The surface covered by the binder was a largely helical patch of a homeodomain phBC6A51-type domain-containing protein from Hyphomicrobiaceae. It joined a basic stretch near the N-terminus to a later segment ending in several glutamates. The binder was an antibody Fv, numbered here sequentially along each chain. All structures and outcomes were computed, and none was measured in a laboratory.

Target sequence: MSEEKSKKLNKRQQIAANVIGLGSRLSEVAEKLSISKETISRWQAQEEFEYEADRVTKALLLELLDDRVALIDTCHIVIRNILVGDDTSNSV

Starting design: VH: QVQLVQSGAEVKKPGSSVKVSCKASGYDFTRADINWVRQAPGQGLEWMGRIKTDNGNTDYNGKFKGRVTITADKSTSTAYMELSSLRSEDTAVYYCARGNGLNEEIDYWGQGTLVTVSS VL: DIVMTQTPLSLPVTPGEPASISCRSSKSLVDSDGDTLLYWYLQKPGQSPQLLIYQASLRDSGVPDRFSGSGSGTDFTLKISRVEAEDVGVYYCAQYIDGTYTFGGGTKVEIK

Here is the predicted structure of the unmutated complex.
């Protein structure tokens, strides 16, 4: 049986992982959560915490890329309408 | 999967030393501590000490001061516990066990090594 | 040095009945970040110890929900809501407040 025990993050650890994954600095997380930098650093060294923080970062980056693609598509439509003289607007 | 495999049983004479090995696998050896815990026959668990495998820092139970040396070899993912000046009351099963830094618990235990000290 | 006192030393139980094990420490086990560094281990006959509860009340992965931990500061309790035959063994509490582990003396749970 290849069953490995997995450790769940507790509520404080999950919040810290989320905030770090969203880009907050370690000192800001420590101050806001009233947790020592040493404890957060100890958590960051563990694979369970690292995985969760990385998961949050990846999800954010994918969301931001999605938004940028949508914006680029919108810009292409507007620019095309201006360049070809599509007169659905009064001025641009 | 995390696994800690210890060296085999030993029979020792009083006054000698024993060195028990503990080979770790299934995780990054430098990301967790190795603890040593012993259990005399019919008795409870007694923590002997710990090594932080990333930097080699050790902490010892003061009961064993001067007799216990805990070391680790990162290249082989192996920890060692040496107990010197053996006495008959040191007859016990010696466990190595992983300390997880997330919640500071001991989460995985080796199979144990019986050390018998007899004249 | 922190003293960990477990009671009872022996706990014979009838299968299906609840069981309660007490652990008292000579010093508060709450660290400077507010975490309670109290752990419960089970050693089944002929086996290595295994983790049941960490931080006083959190079950390790795979531990049945009939096990629950509670308590604060210096007084802690492990409860088994319905004891099963596989629950026999010696239960130990342990602390890690000052960077060292101290185990309680153990509580032997056995089927009567």

In the starting model, CDR-H3 lay against target Leu9, Gln13, Arg42, Trp43 and Gln46, while CDR-H1 reached target Glu47 and Glu50, and CDR-L1 met target Arg12. Each trial applied one or two swaps to the baseline, meaning the best design up to that point.

## Trial 1: heavy 102, light 54

With methionine in place of heavy Leu102 and glutamate in place of light Tyr54, the variant was a weaker predicted binder than the baseline. The CDR-H3 leucine had rested against target Leu9, Gln13, Trp43, Gln46 and Glu48, whereas the framework tyrosine only grazed target Lys8. The variant could not be placed reliably, and neither swap could be blamed alone.

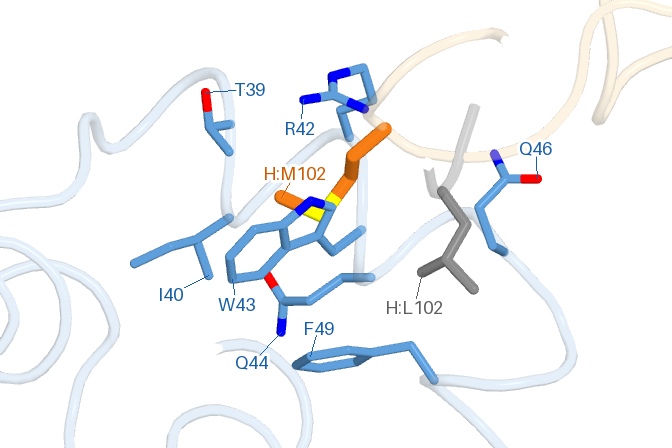
Methionine (orange) in place of heavy Leu102 (gray), overlaid on the earlier pose, with target Arg42, Trp43 and Gln46 (blue). Here and below, any dashes link polar atoms that lie close in one sampled model; the text follows the consensus of the predictions, so the two can differ.

## Trial 2: light 97

Leucine in place of light Ile97 matched the baseline in the predictions. Neither isomer kept a steady target contact from this CDR-L3 position, which probably explained the tolerance. Isoleucine was retained.

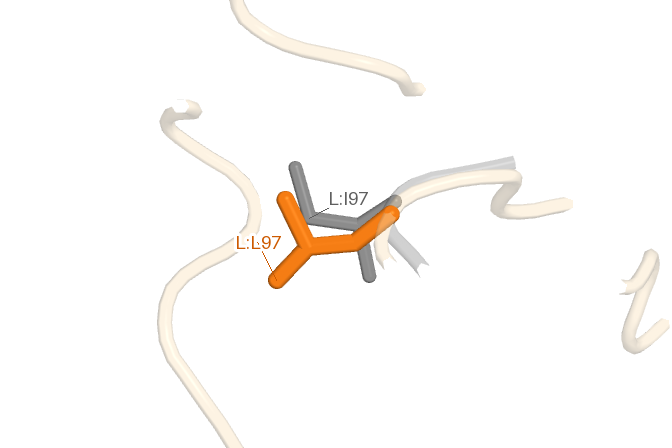
Leucine in place of light Ile97, with no target residue near enough to draw.

## Trial 3: heavy 102 and 103

Isoleucine in place of heavy Leu102 was examined with threonine in place of heavy Asn103, and predicted binding was diminished. The leucine backbone and the asparagine had both hydrogen-bonded to target Gln13. Adjacent β-branched residues may have distorted the loop, but no dependable pose emerged to show this.

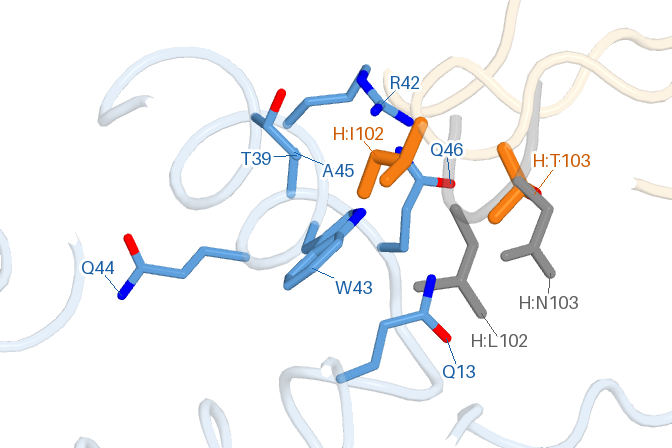
Isoleucine and threonine in place of heavy Leu102 and Asn103, overlaid on the earlier pose beside target Gln13 and Trp43.

## Trial 4: heavy 104

Once glycine stood in place of heavy Glu104, the binder was expected to grip more loosely. The glutamate had lain against target Arg42 and formed a salt bridge with it. Glycine has no side chain for either role and adds flexibility, plausible reasons why the variant found no clear pose.

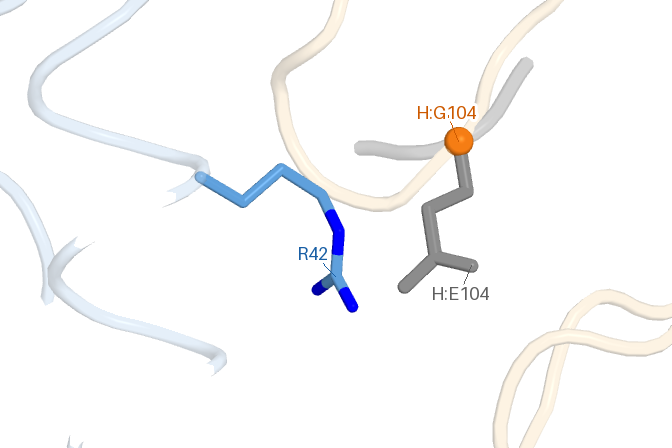
Glycine in place of heavy Glu104, beside target Arg42.

## Trial 5: heavy 100

Lysine in place of heavy Asn100 was read as a probable loss in computed affinity. The asparagine had only brushed target Lys7, Gln46 and Glu48, and the variant's placement was uncertain. A long, charged side chain may have fitted poorly among neighbours of both charges.

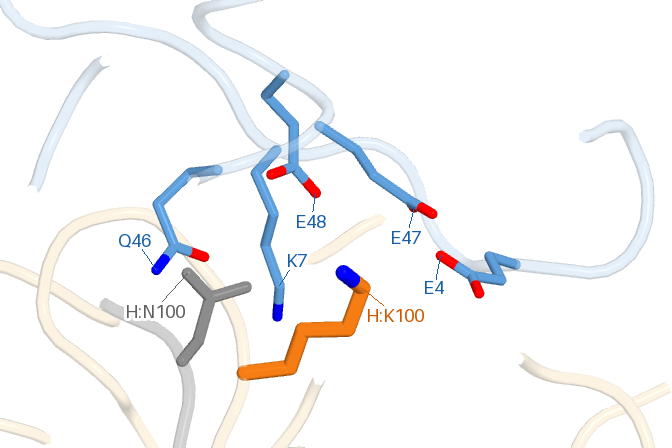
Lysine in place of heavy Asn100, near target Lys7, Gln46 and Glu48.

## Trial 6: heavy 31, light 58

Threonine in place of heavy Arg31, with serine in place of light Leu58, gave a weaker predicted binder. The arginine had hydrogen-bonded to the backbone of target Ala45, leaned on Glu47 and formed a salt bridge with Glu50; the leucine scarcely reached target Asn10. Threonine lacks arginine's reach and charge, but with paired swaps and no reliable pose, the cause remained open.

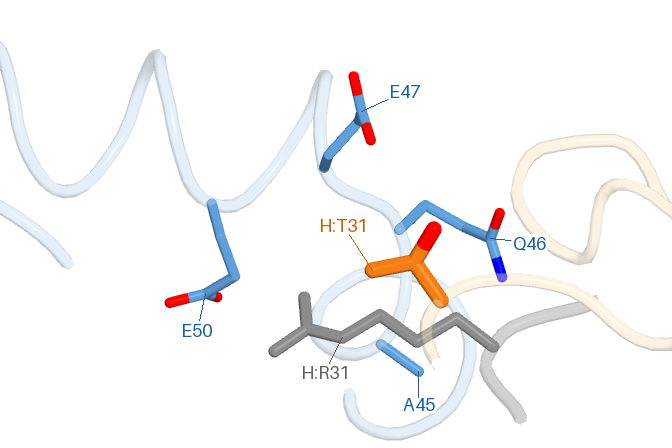
Threonine in place of heavy Arg31, near target Ala45, Glu47 and Glu50.

## Trial 7: heavy 102

Threonine in place of heavy Leu102 underperformed the baseline in the predictions. Here the position was changed alone, and no trustworthy pose resulted. A smaller, more polar side chain presumably could not reproduce leucine's hydrophobic packing against target Leu9 and Trp43.

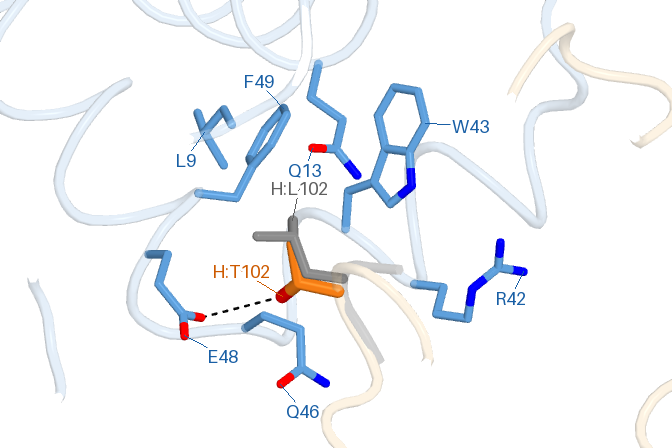
Threonine in place of heavy Leu102, among target Leu9, Trp43 and Gln46.

## Trial 8: light 34

When alanine in place of light Gly34 was examined, modelled binding was essentially unaffected. The glycine's faint contact with target Arg12 disappeared, suggesting that it had contributed little. The starting design remained the baseline.

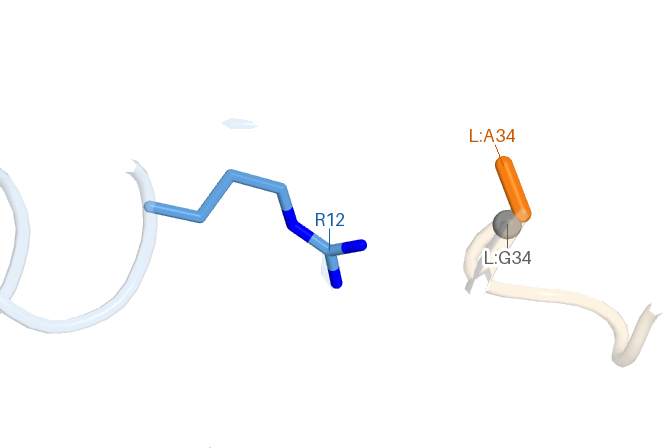
Alanine in place of light Gly34, near target Arg12.

## Trial 9: heavy 104, light 59

With tyrosine in place of heavy Glu104 and leucine in place of light Arg59, the binder was expected to grip more tightly, and both swaps entered the baseline. Tyrosine kept the packing against target Arg42 and exchanged the salt bridge for a hydrogen bond; aromatic rings generally suit arginine's flat guanidinium group. Light position 59 had no lasting target contact before or after.

Elsewhere, the backbone of heavy Asp28 gained a hydrogen bond to target Glu47, and heavy Arg98 a salt bridge with target Glu48. Less favourably, heavy Asp107 came near that same glutamate, and heavy Leu102 stopped packing against target Gln13. The contributions of the two swaps could not be separated.

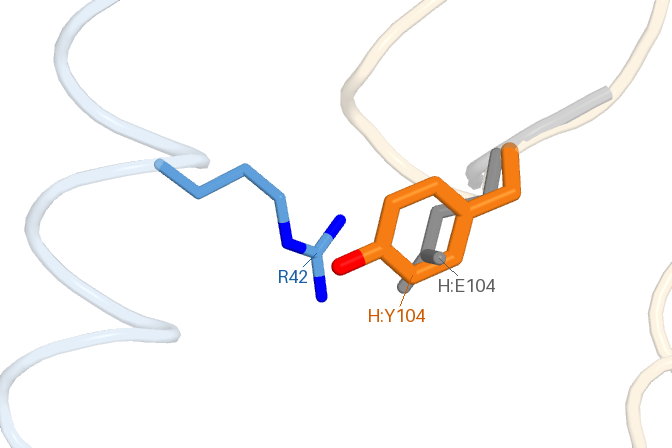
Tyrosine in place of heavy Glu104, beside target Arg42.

## Trial 10: light 35

Leucine in place of light Asp35 amounted to a likely loss in predicted affinity. A salt bridge with target Arg12 gave way to glancing contacts with target Asn10, Gln13 and Arg42, and the new bonds from heavy Asp28 and Arg98 were lost. Contacts gained elsewhere on the light chain did not compensate, suggesting that the charge pair mattered.

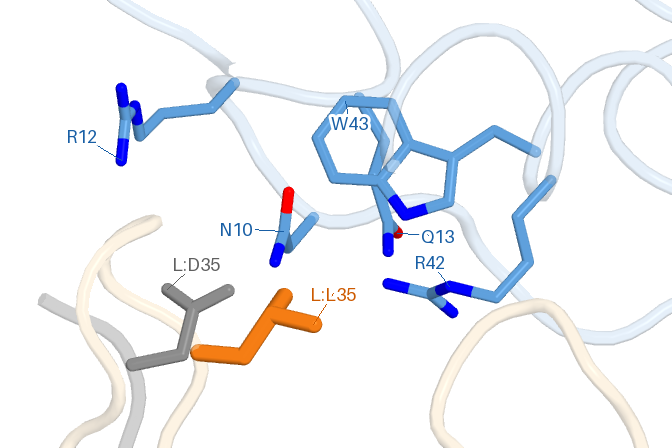
Leucine in place of light Asp35, near target Asn10, Arg12 and Gln13.

## Trial 11: heavy 100

Glutamate in place of heavy Asn100 made a far weaker predicted binder. In this baseline the asparagine hydrogen-bonded to target Glu48, which another carboxylate would probably repel, although the variant gave no settled pose. Since lysine had also lost ground, the position appeared to prefer a compact, neutral residue.

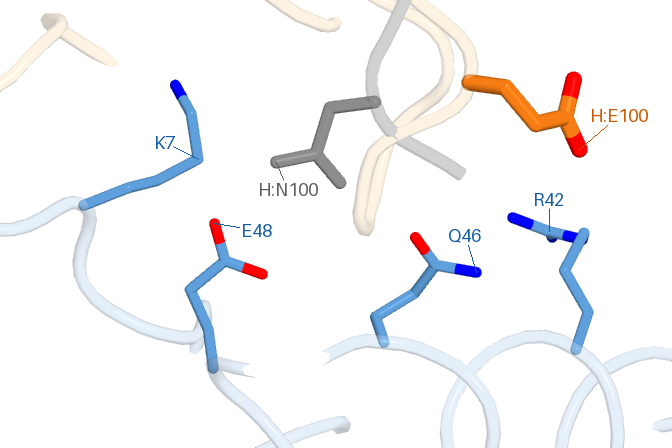
Glutamate in place of heavy Asn100, overlaid on the earlier pose near target Lys7 and Glu48.

## Trial 12: heavy 28

Threonine in place of heavy Asp28 outperformed the baseline in the predictions and was carried forward. The aspartate had held a negative charge against target Glu47. Threonine preserved the backbone hydrogen bond to that residue and added one through its hydroxyl, so the gain plausibly came from replacing a repulsion with an attraction.

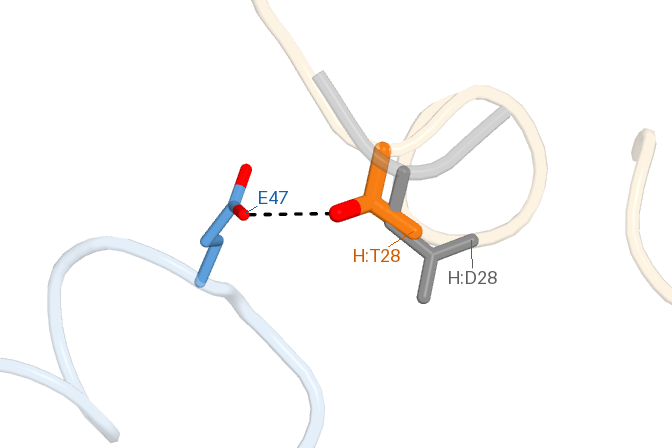
Threonine in place of heavy Asp28, beside target Glu47.

## Trial 13: heavy 108

Phenylalanine in place of heavy Tyr108 was examined next, and computed binding was diminished. Both rings merely skimmed target Lys8, and heavy Thr28 even gained packing against target Glu47. The contacts did not explain the cost of removing the hydroxyl.

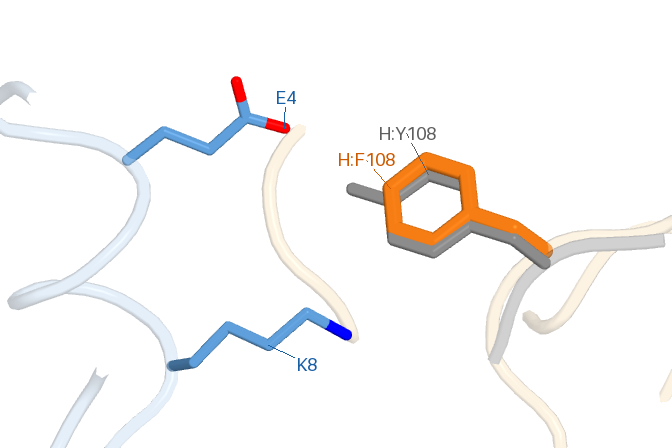
Phenylalanine in place of heavy Tyr108, near target Glu4 and Lys8.

## Trial 14: light 54

Once leucine stood in place of light Tyr54, the binder was predicted to hold the target far more loosely. Marginal contacts with target Lys8 and Asn10 vanished, as did a salt bridge between heavy Asp107 and target Lys8. The framework ring may have supported CDR-H3, a reading also compatible with the paired trial that put glutamate here.

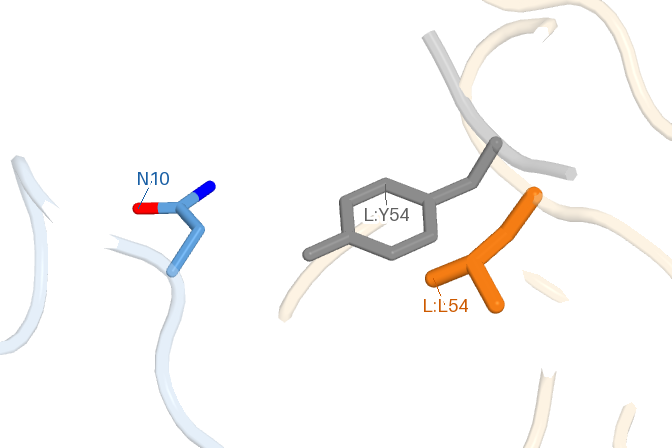
Leucine in place of light Tyr54, near target Asn10.

## Trial 15: heavy 28 and 104

Aspartate in place of heavy Thr28, with lysine in place of heavy Tyr104, pointed to a large loss in modelled affinity. Each swap replaced hydrogen bonding with a meeting of like charges, aspartate beside target Glu47 and lysine against target Arg42. The pose shifted, breaking bonds from heavy Asn103 to target Asn10 and from heavy Asp107 to target Lys8. Aspartate had already compared poorly with threonine, but lysine's share was not isolated.

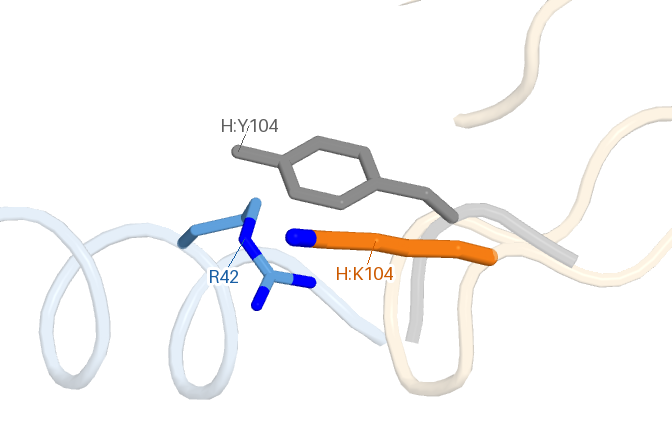
Lysine in place of heavy Tyr104, beside target Arg42.

## Trial 16: heavy 32

Tyrosine in place of heavy Ala32 produced a stronger predicted binder, which became the baseline. Alanine had made no steady target contact. Tyrosine lay across target Gln46, Glu47 and Glu48, hydrogen-bonding to the Glu47 backbone and to Glu48, while heavy Arg31 gained a backbone hydrogen bond to target Gln46. The ring apparently filled unused space while offering a donor to an acidic surface.

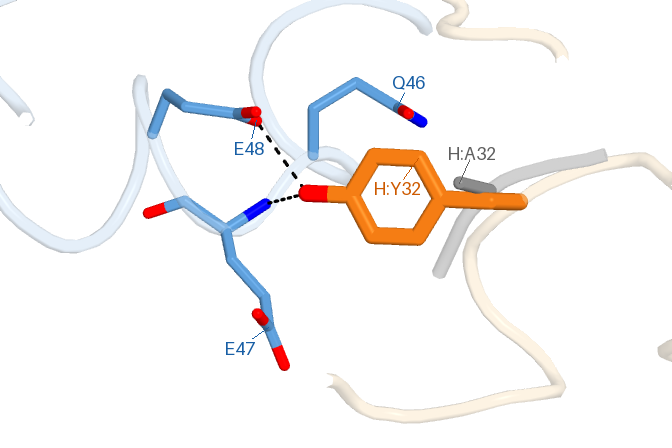
Tyrosine in place of heavy Ala32, with target Gln46, Glu47 and Glu48.

## Trial 17: heavy 102

Tyrosine in place of heavy Leu102 fell far below the baseline in the predictions. Leucine had nestled among target Leu9, Trp43, Gln46 and Glu48, its backbone bonded to target Gln13 and Trp43. The variant could not be positioned with confidence, perhaps because the rigid ring was too large for this site.

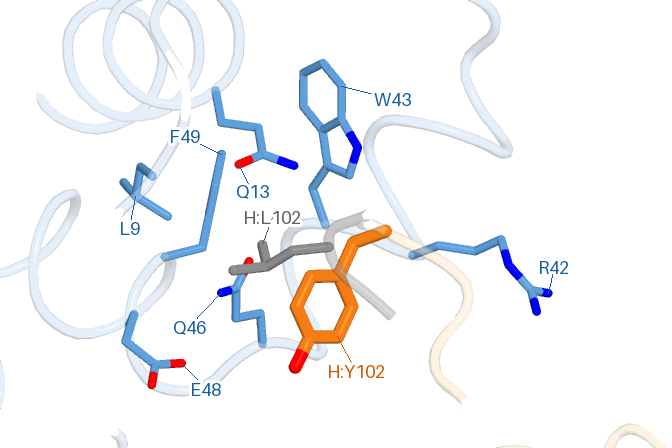
Tyrosine in place of heavy Leu102, among target Leu9, Gln13 and Trp43.

## Trial 18: heavy 102

When tryptophan in place of heavy Leu102 was examined, predicted binding was greatly diminished. No credible pose replaced the leucine's packing and backbone bonds. Hydrophobicity alone thus seemed insufficient, and the bulky indole may have kept the loop from seating against target Trp43.

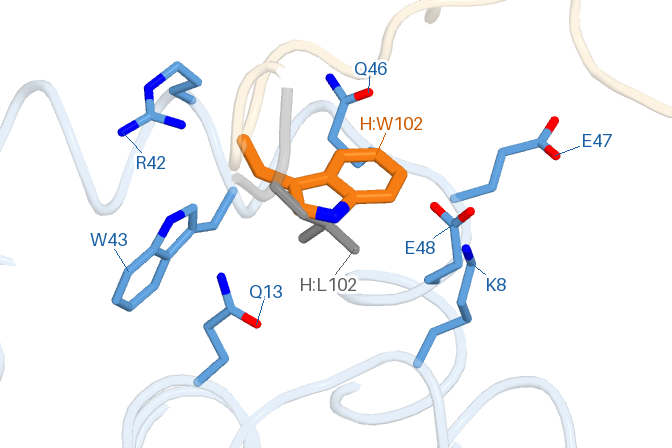
Tryptophan in place of heavy Leu102, overlaid on the earlier pose near target Gln13, Trp43 and Gln46.

## The resulting design and the target's preferences

The best design was that of trial 16, carrying heavy Thr28, Tyr32 and Tyr104 and light Leu59. It was predicted to bind far better than the starting design, although its modelled interface was only moderately confident.

Final design: VH: QVQLVQSGAEVKKPGSSVKVSCKASGYTFTRYDINWVRQAPGQGLEWMGRIKTDNGNTDYNGKFKGRVTITADKSTSTAYMELSSLRSEDTAVYYCARGNGLNYEIDYWGQGTLVTVSS VL: DIVMTQTPLSLPVTPGEPASISCRSSKSLVDSDGDTLLYWYLQKPGQSPQLLIYQASLLDSGVPDRFSGSGSGTDFTLKISRVEAEDVGVYYCAQYIDGTYTFGGGTKVEIK

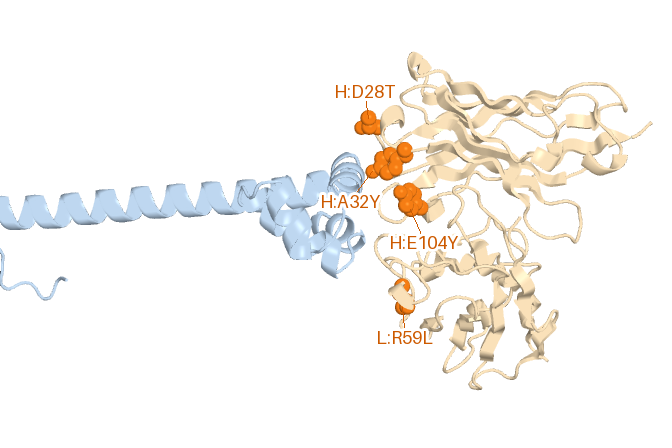
The whole final complex, with the target pale blue, the binder pale orange and side chains differing from the start as orange spheres.

The predictions favoured an interface centred on CDR-H3, with leucine at heavy 102 against target Leu9 and Trp43. Threonine and large aromatics fared worse there, as did methionine and isoleucine in paired swaps. Heavy 100 was best left as a neutral asparagine beside target Glu48. Heavy 104 appeared to need a side chain that could both pack against and bond to target Arg42, though tyrosine's advantage over glutamate was seen only alongside light Leu59.

Along the target's acidic stretch of Glu47, Glu48 and Glu50, the favoured design presented hydrogen-bond donors and positive charges through heavy Thr28, Arg31, Tyr32 and Arg98. The basic stretch was met by acids, with light Asp35 at target Arg12, and light Asp60 and heavy Asp107 at target Lys8. Light 34 and 97 tolerated conservative swaps. The predictions argued against introducing like charges beside target Glu47, Glu48 or, less certainly, Arg42, and against replacing light Tyr54 or heavy Tyr108, which mattered more than their slight target contacts implied.